# Fitting a minibinder to YjbR

A phenylalanine sits on a helix of YjbR, a protein from Actinomycetes, with a leucine, a histidine and several acidic side chains nearby. This patch is the target site for a helical minibinder of 74 residues. Every structure and outcome here is a prediction, and none draws on a binding measurement.

The target sequence, possibly one domain of the protein, is: MPDRPDVPPALVERLRGLLRFPECHEEDAWTGVRWRVRKATVAHVFGGEDQLFRVTFRAEPQEVRAFEHLGHPYFRAGWGVDAVGVVLDGGTDWDEMAELLTDSYCIQAPRQLADAVDRPEPAG

The starting binder is: MEELVREVERRIAALAPGSKNARQLKKFFRRYRILLRRSLERARGLLEDYRPLMDDGLYAVVERMYEREVAARQ

A model of the two together, with the target as the first chain:
């Protein structure tokens, strides 16, 4: 079996900076690192057998289908799961990542917590 | 084409600011423009997936953008 690389500390730190939401906690997962609010997963970063890192998160149904149409670096995580992801590389749009992760938090969090968060405006 | 883009932007801007529909349609339009350049098939798929969020007027303008691209490649 090809090995999955450990997520670099610098990448975890970057994602941590984008996930500073109320009651959002970082924890080690079976592979990689995940962020949860209460019992719901907001984001999960991990290495793949292709030696690339990726982050998965939650999205609204229309956005899940949009990720399917867009293709790489965007992907739908598993059939029948309302989760999507981005393969991370030097071309990653980190402003878009902030938008996507904030939207995931607002989906997963209780309404009162979600309402307290400012959502970045989508880029034009 | 620029006229159609401005009209779509105007119609999206006329929606309630910060509403779920307005946010979703802004994201749609950004991605739709990318797909129109890459794959008409995928652009059409995206358009139809977002159809439920559009009134008839907005959909007509967005669909006309698609038709313009189809014609431009013939």
């Amino acid at each position: 079996m090809p090995d999955r690389p450990d997520v670099p500390p610098a990448l975890v730190e970057r994602l941590r900076g984008l996930l500073r939401f109320p009651e959002c906690h970082e924890e080690d997962a079976w592979t990689g690192v995940r962020w949860r609010v209460r019992k719901a997963t907001v984001a999960h970063v991990f290495g793949g057998e292709d030696q690339l890192f990726r982050v998965t998160f939650r999205a609204e149904p229309q956005e899940v289908r949009a990720f399917e149409h867009l293709g790489h670096p965007y992907f739908r995580a598993g059939w029948g799961v309302d989760a999507v992801g981005v393969v991370l590389d030097g071309g990653t749009d980190w402003d878009e990542m902030a938008e996507l992760l904030t939207d995931s938090y607002c989906i997963q969090a209780p309404r009162q917590l979600a309402d307290a968060v400012d959502r970045p405006e989508p880029a034009g | 084409m620029e006229e159609l883009v401005r009209e779509v932007e105007r119609r999206i801007a006329a929606l309630a600011p910060g509403s779920k529909n307005a946010r979703q349609l802004k994201k749609f339009f950004r991605r739709y423009r990318i797909l129109l350049r890459r794959s008409l098939e995928r652009a059409r798929g995206l358009l139809e997936d977002y159809r439920p969020l559009m009134d008839d007027g907005l959909y007509a303008v967005v669909e006309r953008m698609y038709e313009r691209e189809v014609a431009a490649r013939q």

Binder helix 2 offers arginines and lysines to target E60, E63, E96, E99 and D103, while helix 3 lies along target Q62, R65, A66 and H69. Each trial mutates the template, meaning the best binder so far, and is compared with it.

## 1. What does R38Y do in helix 2?

The mutation is predicted to be strongly deleterious. Binder R38 only grazes target L70, yet with tyrosine there the binder cannot be placed reliably on the target. So faint a contact does not explain the loss, and arginine stays.

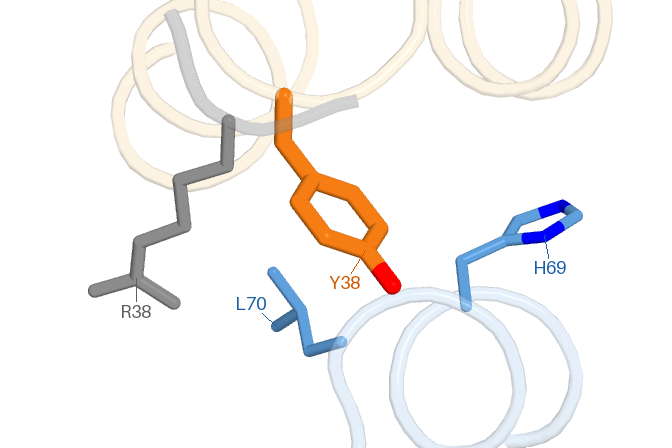
R38Y is shown near target H69 and L70, with the old side chain gray, the new one orange and target residues blue. Dashes in these pictures mark polar contacts in a single prediction; the description keeps to bonds found in a majority of the models.

## 2. How does G45Y fare in helix 3?

The prediction is deleterious. Binder G45 lies just within reach of target H69, and tyrosine rests against that histidine. Added contact is not automatically useful: a large ring may crowd the place where helix 3 meets the target. The template keeps glycine.

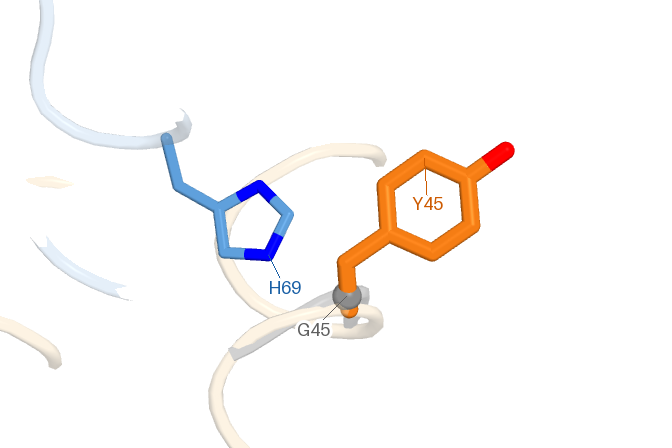
G45Y is shown with target H69.

## 3. What follows from R30I in helix 2?

This one is predicted to be neutral. Binder R30 forms salt bridges with target E96 and E99 and a hydrogen bond to the backbone of target A123. Isoleucine can do neither, and the binder adopts a different pose, with I30 against target E63, A66 and F67. Nonpolar contact may compensate for the lost charge pairs, but the template is unchanged.

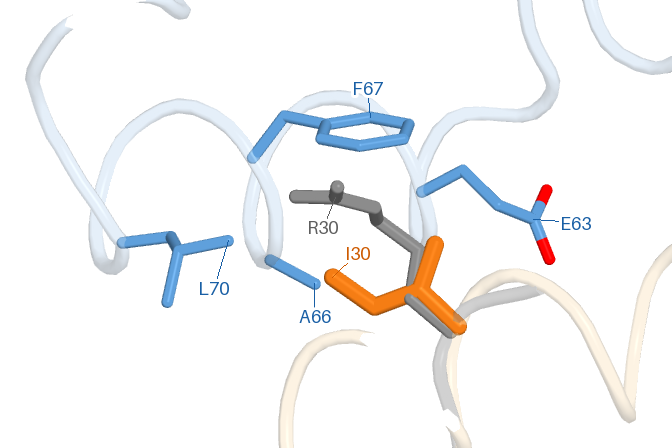
R30I is shown with target E63, A66, F67 and L70, the old binder laid onto the new pose.

## 4. What happens with K26R+K27F+Y50L?

Together they are predicted to be deleterious. In helix 2, binder K26 pairs with target E121, whereas R26 finds no lasting partner. Binder K27 gives up salt bridges to target E63 and D103, and its replacement nestles among target F67, Y74, E96 and L100. In helix 3, binder Y50 leans on target Q62, while L50 merely brushes target A66.

The pose shifts, and binder R30 and R31 lose salt bridges too. The new aromatic contacts may not repay these losses, though no single mutation can be blamed. None is kept.

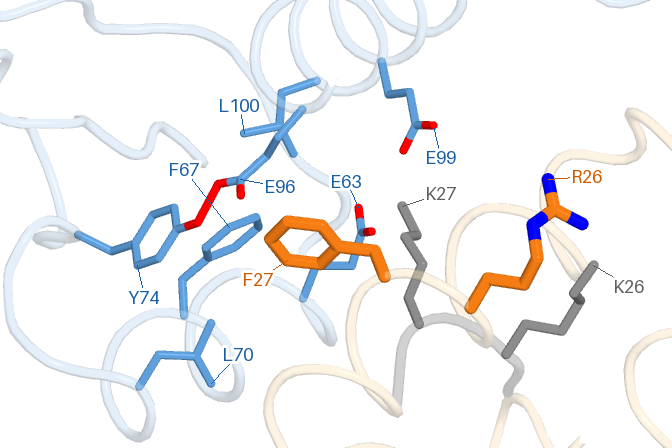
K27F and K26R are shown with target E63, F67, L70, Y74, E96, E99 and L100.

## 5. What is the effect of R42K in helix 3?

Although the charge is conserved, the swap is predicted to be deleterious. Binder R42 lies against target H69, which lysine hardly reaches. Arginine's flat guanidinium group probably suits the histidine better than a small terminal amine does, and R42 remains.

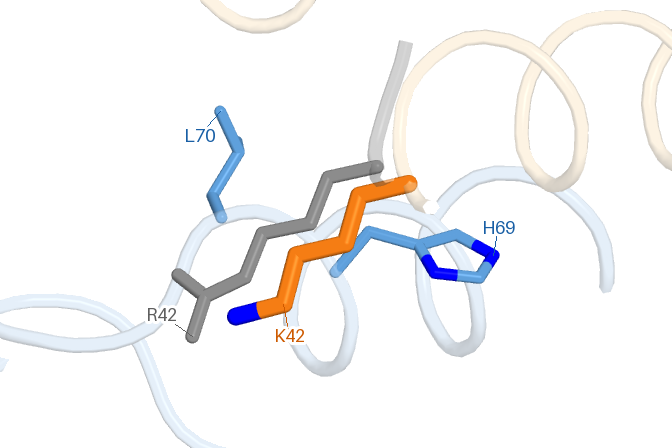
R42K is shown with target H69 and L70.

## 6. Where does R31I, in helix 2, lead?

It is predicted to be beneficial. Binder R31 makes salt bridges with target E63 and E96 and touches target L70. Isoleucine abandons the bridges and sits against target A66, F67 and L70 together. Binder I34 also meets target L70, and binder R42 gains a hydrogen bond to the backbone of target H69, although binder D49 loses its bond to that residue.

Covering this nonpolar patch seems worth more than the charge pairs, which compete with water. R31I enters the template.

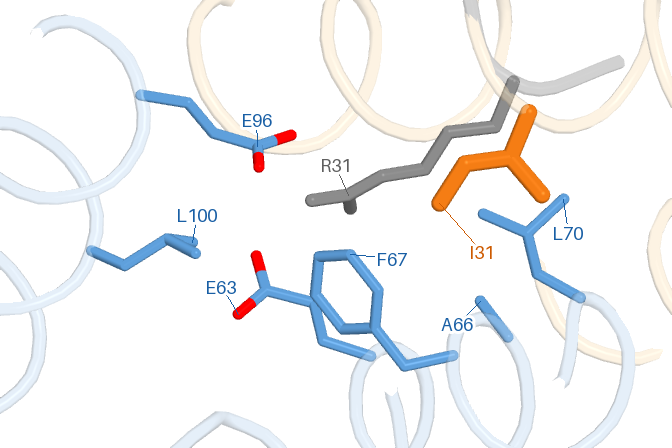
R31I is shown with target E63, A66, F67, L70, E96 and L100.

## 7. How does helix 2 respond to K27R?

The substitution is predicted to be beneficial. Binder K27 bridges to target E63 and D103 and lies beside target L100. Arginine keeps these partners, adds a salt bridge to target E99 and contacts target F67, while binder R30 lets go of target E99. A longer side chain with a broader charged tip plausibly spans this acidic cluster better. The template now carries R27 and I31.

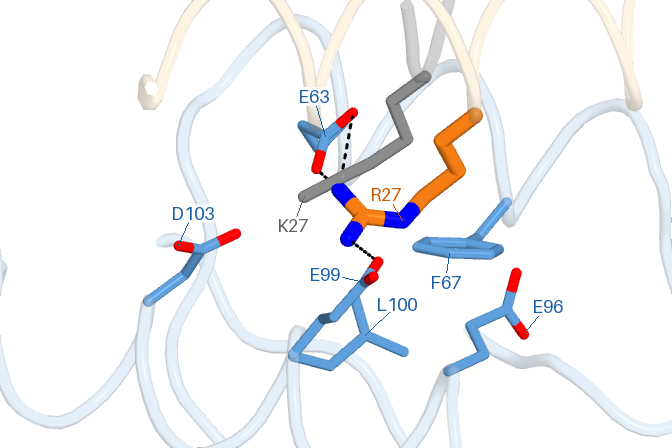
K27R is shown with target E63, F67, E96, E99, L100 and D103.

## 8. What comes of R27H+R42K+L53V?

The combination is predicted to be deleterious. Binder H27, shorter and mostly uncharged, replaces the salt bridges to target E63 and E99 with hydrogen bonds and loses target D103. Binder K42 still touches target H69 but no longer bonds to its backbone. Position 53, in helix 3, only skims target Q62 as either leucine or valine. R42K is already unfavorable alone in trial 5, so the histidine's share is uncertain. All are discarded.

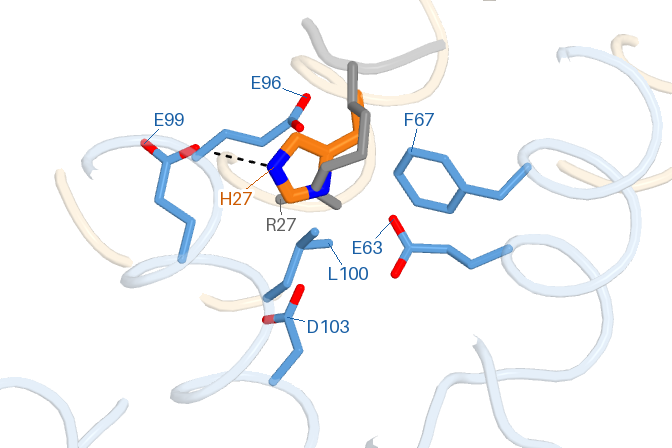
R27H is shown with target E63, F67, E96, E99, L100 and D103.

## 9. What does D49E change in helix 3?

A deleterious effect is predicted. Either acid at binder position 49 rests against target R65 and forms a salt bridge with it, so the contacts leave the result unexplained. Glutamate's extra flexibility might make the same pairing costlier to hold. Aspartate stays.

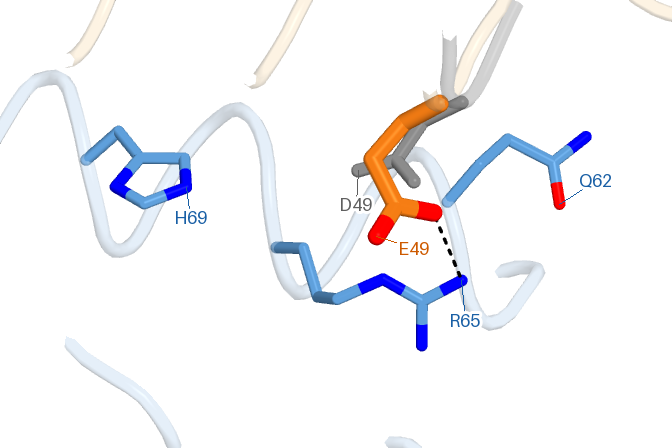
D49E is shown with target Q62, R65 and H69.

## 10. How does I31L compare with the template?

It is predicted to be strongly deleterious. Binder I31 touches target A66, F67 and L70, while leucine retains F67 and L70 but misses A66. The two side chains are isomers that branch at different carbons, which suggests that this patch rewards shape as well as hydrophobicity. The template keeps I31.

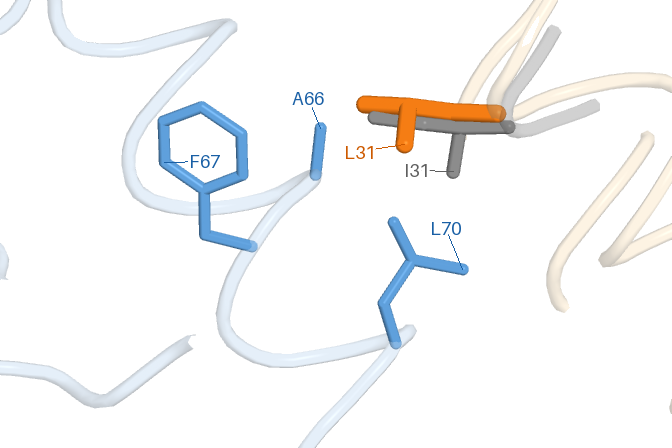
I31L is shown with target A66, F67 and L70.

## 11. What results from A14E+I31Y+G57E?

This set is predicted to be beneficial. Binder Y31 covers target A66, F67 and L70, as isoleucine does, and adds a hydrogen bond to target E96. Binder R30 regains its salt bridge to target E99 and binder D49 its hydrogen bond to target H69, while binder R27 slips off target F67.

Positions 14, in helix 1, and 57, in helix 4, make no persistent target contact before or after. Tyrosine is an appealing explanation, with a ring for the nonpolar patch and a hydroxyl for its acidic rim, but the glutamates could contribute through the binder's fold or charge. All three join the template.

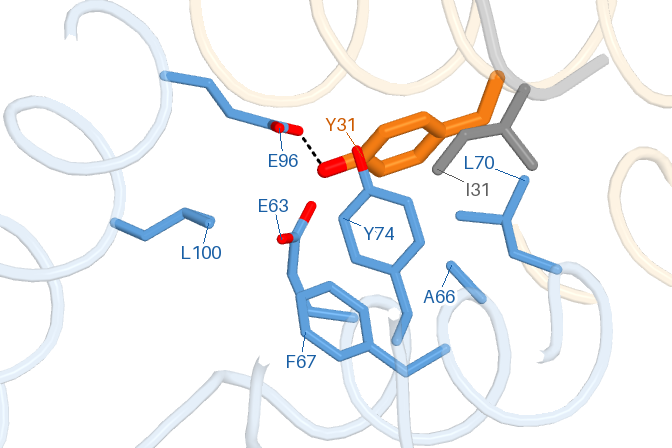
I31Y is shown with target E63, A66, F67, L70, Y74, E96 and L100.

## 12. What about P17A, in a binder loop?

Here the prediction is neutral. Neither proline nor alanine holds a contact with the target. Binder Y31 loses touch with target F67, at no evident overall cost. The loop seems to tolerate a less rigid residue, but the template retains proline.

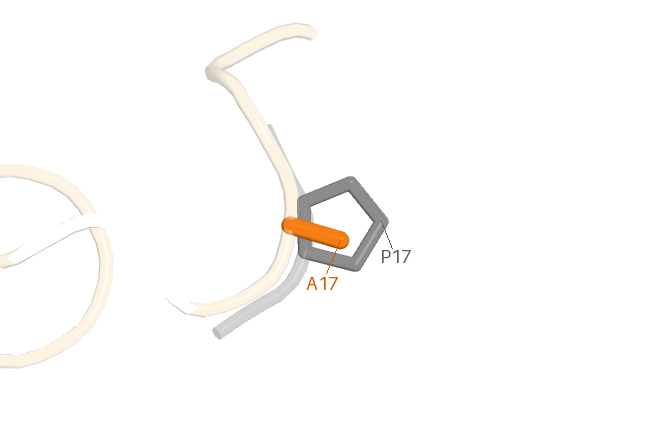
P17A is shown, with no target residue close enough to draw.

## 13. What does R23T bring to helix 2?

The change is predicted to be deleterious. Binder R23 lies against target R119, putting like charges close together. Threonine removes that pairing and still touches R119, and binder Q24 gains hydrogen bonds to target Q62 and D103. These contacts do not account for the decline. Arginine may offer a better surface or favor the helix more than β-branched threonine, and it stays.

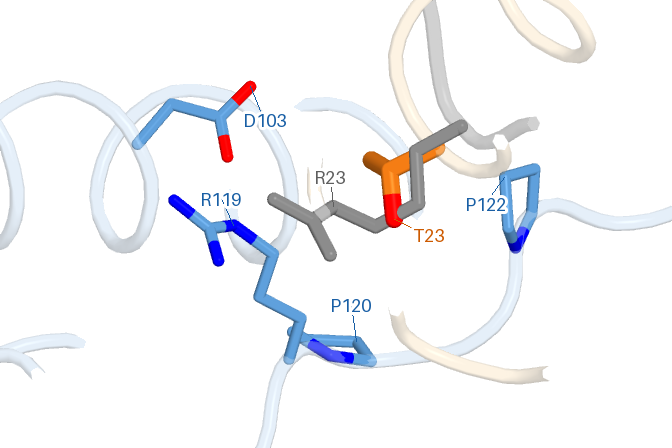
R23T is shown with target D103, R119, P120 and P122.

## 14. How does R23T+I34V+G45S turn out?

Taken together, the mutations are predicted to be neutral. Binder T23 again touches target R119. In helix 2, binder V34 makes fuller contact with target L70 than I34 does. Binder S45 forms a hydrogen bond to target H69, while binder D49 loses its own, and binder Q24 bonds to target Q62 and E63.

Since R23T alone is unfavorable, the other mutations appear to offset it, though their shares cannot be separated. The template stays as it is.

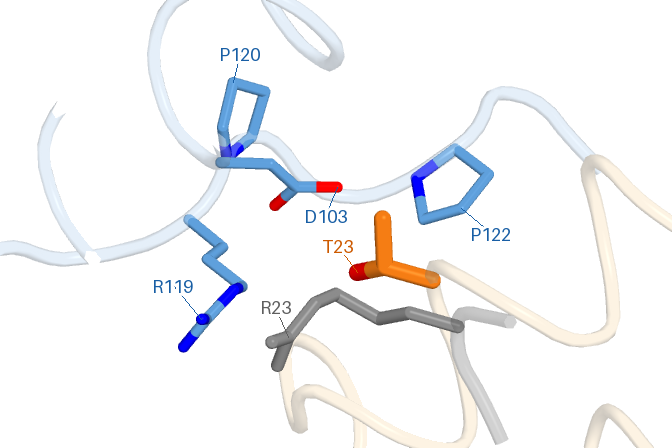
R23T is shown with target D103, R119, P120 and P122.

## 15. What is the effect of A13G+P17A+V62I?

They are predicted to be neutral as a group. Binder positions 13, in helix 1, and 62, in helix 4, stay clear of the target. In the loop, binder A17 brushes target E121, and the backbone of binder G18 forms a hydrogen bond to it. This peripheral contact brings no net gain, and nothing is carried forward.

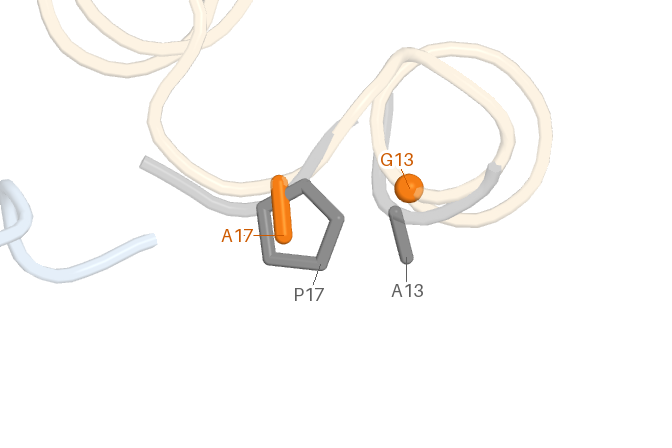
P17A and A13G are shown, with no target residue close enough to draw.

## 16. What happens with L35F in helix 2?

A strongly deleterious outcome is predicted. Binder L35 fits against target H69 and L70, but phenylalanine keeps only L70. Binder Y31 also comes away from target A66 and F67, and binder R42 stops lying against target H69. The rigid ring may pry apart the center of the interface, which new contacts from binder R23 and Q24 apparently cannot make good. Leucine remains.

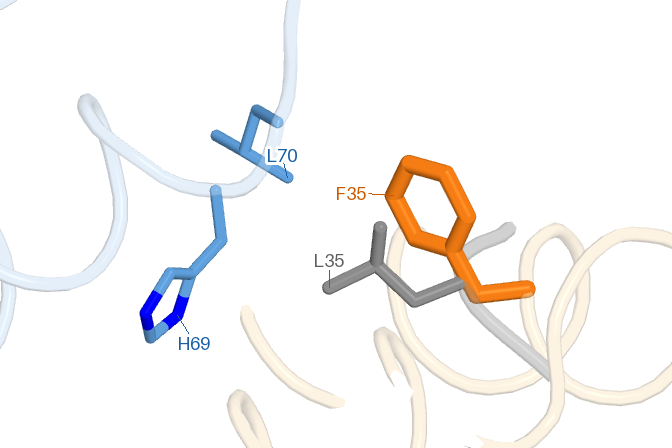
L35F is shown with target H69 and L70.

## 17. How does I12L fare in helix 1?

The exchange is predicted to be neutral. Neither side chain at binder position 12 engages the target. The same swap is costly at position 31, so its effect evidently depends on the surroundings. The template keeps I12.

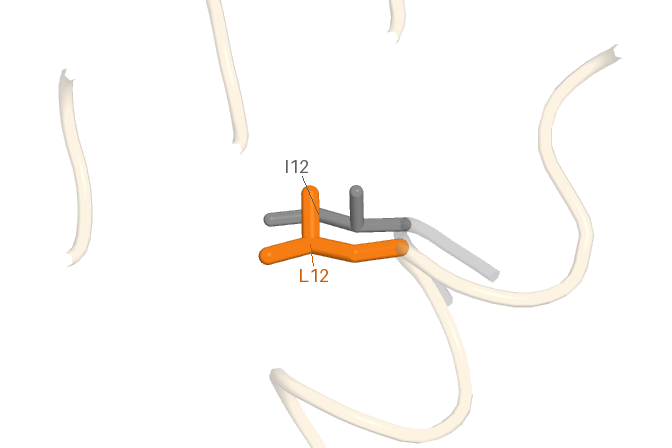
I12L is shown, with no target residue close enough to draw.

## 18. What follows from R23E?

Reversing the charge is predicted to be deleterious. One might expect binder E23 to pair with target R119, but it only grazes target R119, P120 and P122, losing the closer contact that arginine makes. Binder Q24 gains a hydrogen bond to target Q62. As with threonine, removing the like charges brings no benefit, perhaps because a long cation suits this broadly acidic site. R23 stays.

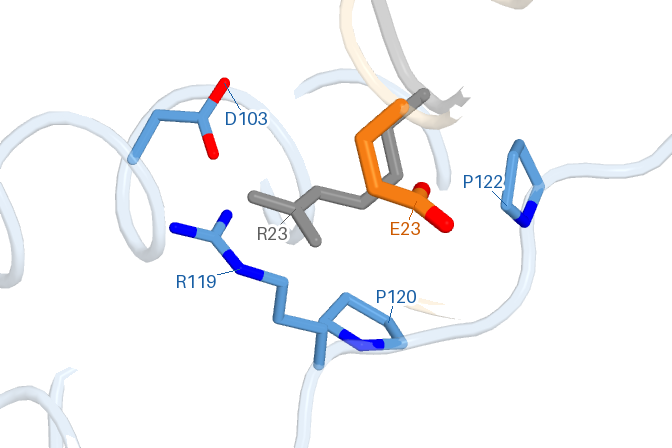
R23E is shown with target D103, R119, P120 and P122.

## 19. What comes of R23L+R27N+Y50F?

The set is predicted to be strongly deleterious. Binder L23 still touches target R119, and binder F50 still leans on target Q62. Binder N27 trades salt bridges for hydrogen bonds to target E63 and D103 and no longer reaches target E99 or L100. Binder Y31 also loses its hydrogen bond to target E96. Weaker pairing with the acidic cluster is a plausible cause, though it is not isolated. None of these mutations is kept.

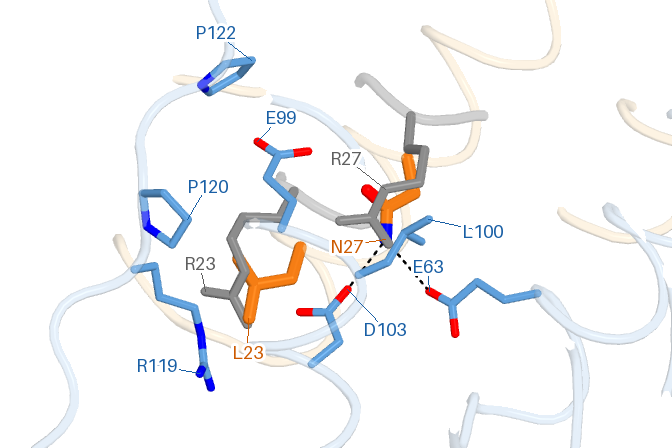
R27N and R23L are shown with target E63, E99, L100, D103, R119, P120 and P122.

## What this target wants from a binder

The best design is the template from trial 11, which differs from the start by A14E+K27R+R31Y+G57E. It is predicted to be far better than the starting binder, with a confidently modelled interface.

Its sequence is: MEELVREVERRIAELAPGSKNARQLKRFFRYYRILLRRSLERARGLLEDYRPLMDDELYAVVERMYEREVAARQ

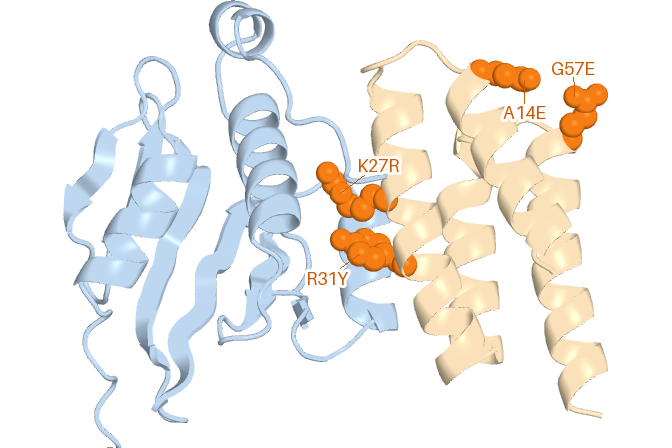
The final complex is shown with the target pale blue, the binder pale orange and the side chains that differ from the start as orange spheres.

The predictions favor a closely fitted nonpolar center bordered by charge pairs. Binder position 31 should cover target A66, F67 and L70 together, as isoleucine and tyrosine do, with tyrosine also reaching target E96. Beside it, binder L35 and L46 lie against the target helix around H69.

At the border, arginine is favored at binder position 27, facing target E63, E99 and D103, and at position 42, against target H69. Aspartate at binder position 49 suits target R65. Binder K20 and R30 supply further salt bridges and Y50 rests on target Q62, though none is shown to be essential.

The predictions argue against aromatic rings at binder positions 35, 38 and 45, leucine at 31, lysine at 42 and glutamate at 49. They also discourage replacing binder R23 with threonine or glutamate merely to separate like charges. Every combination that removes the positive charge at position 27 fares worse, so the safest choice there is a long cation that reaches across the target's acidic cluster.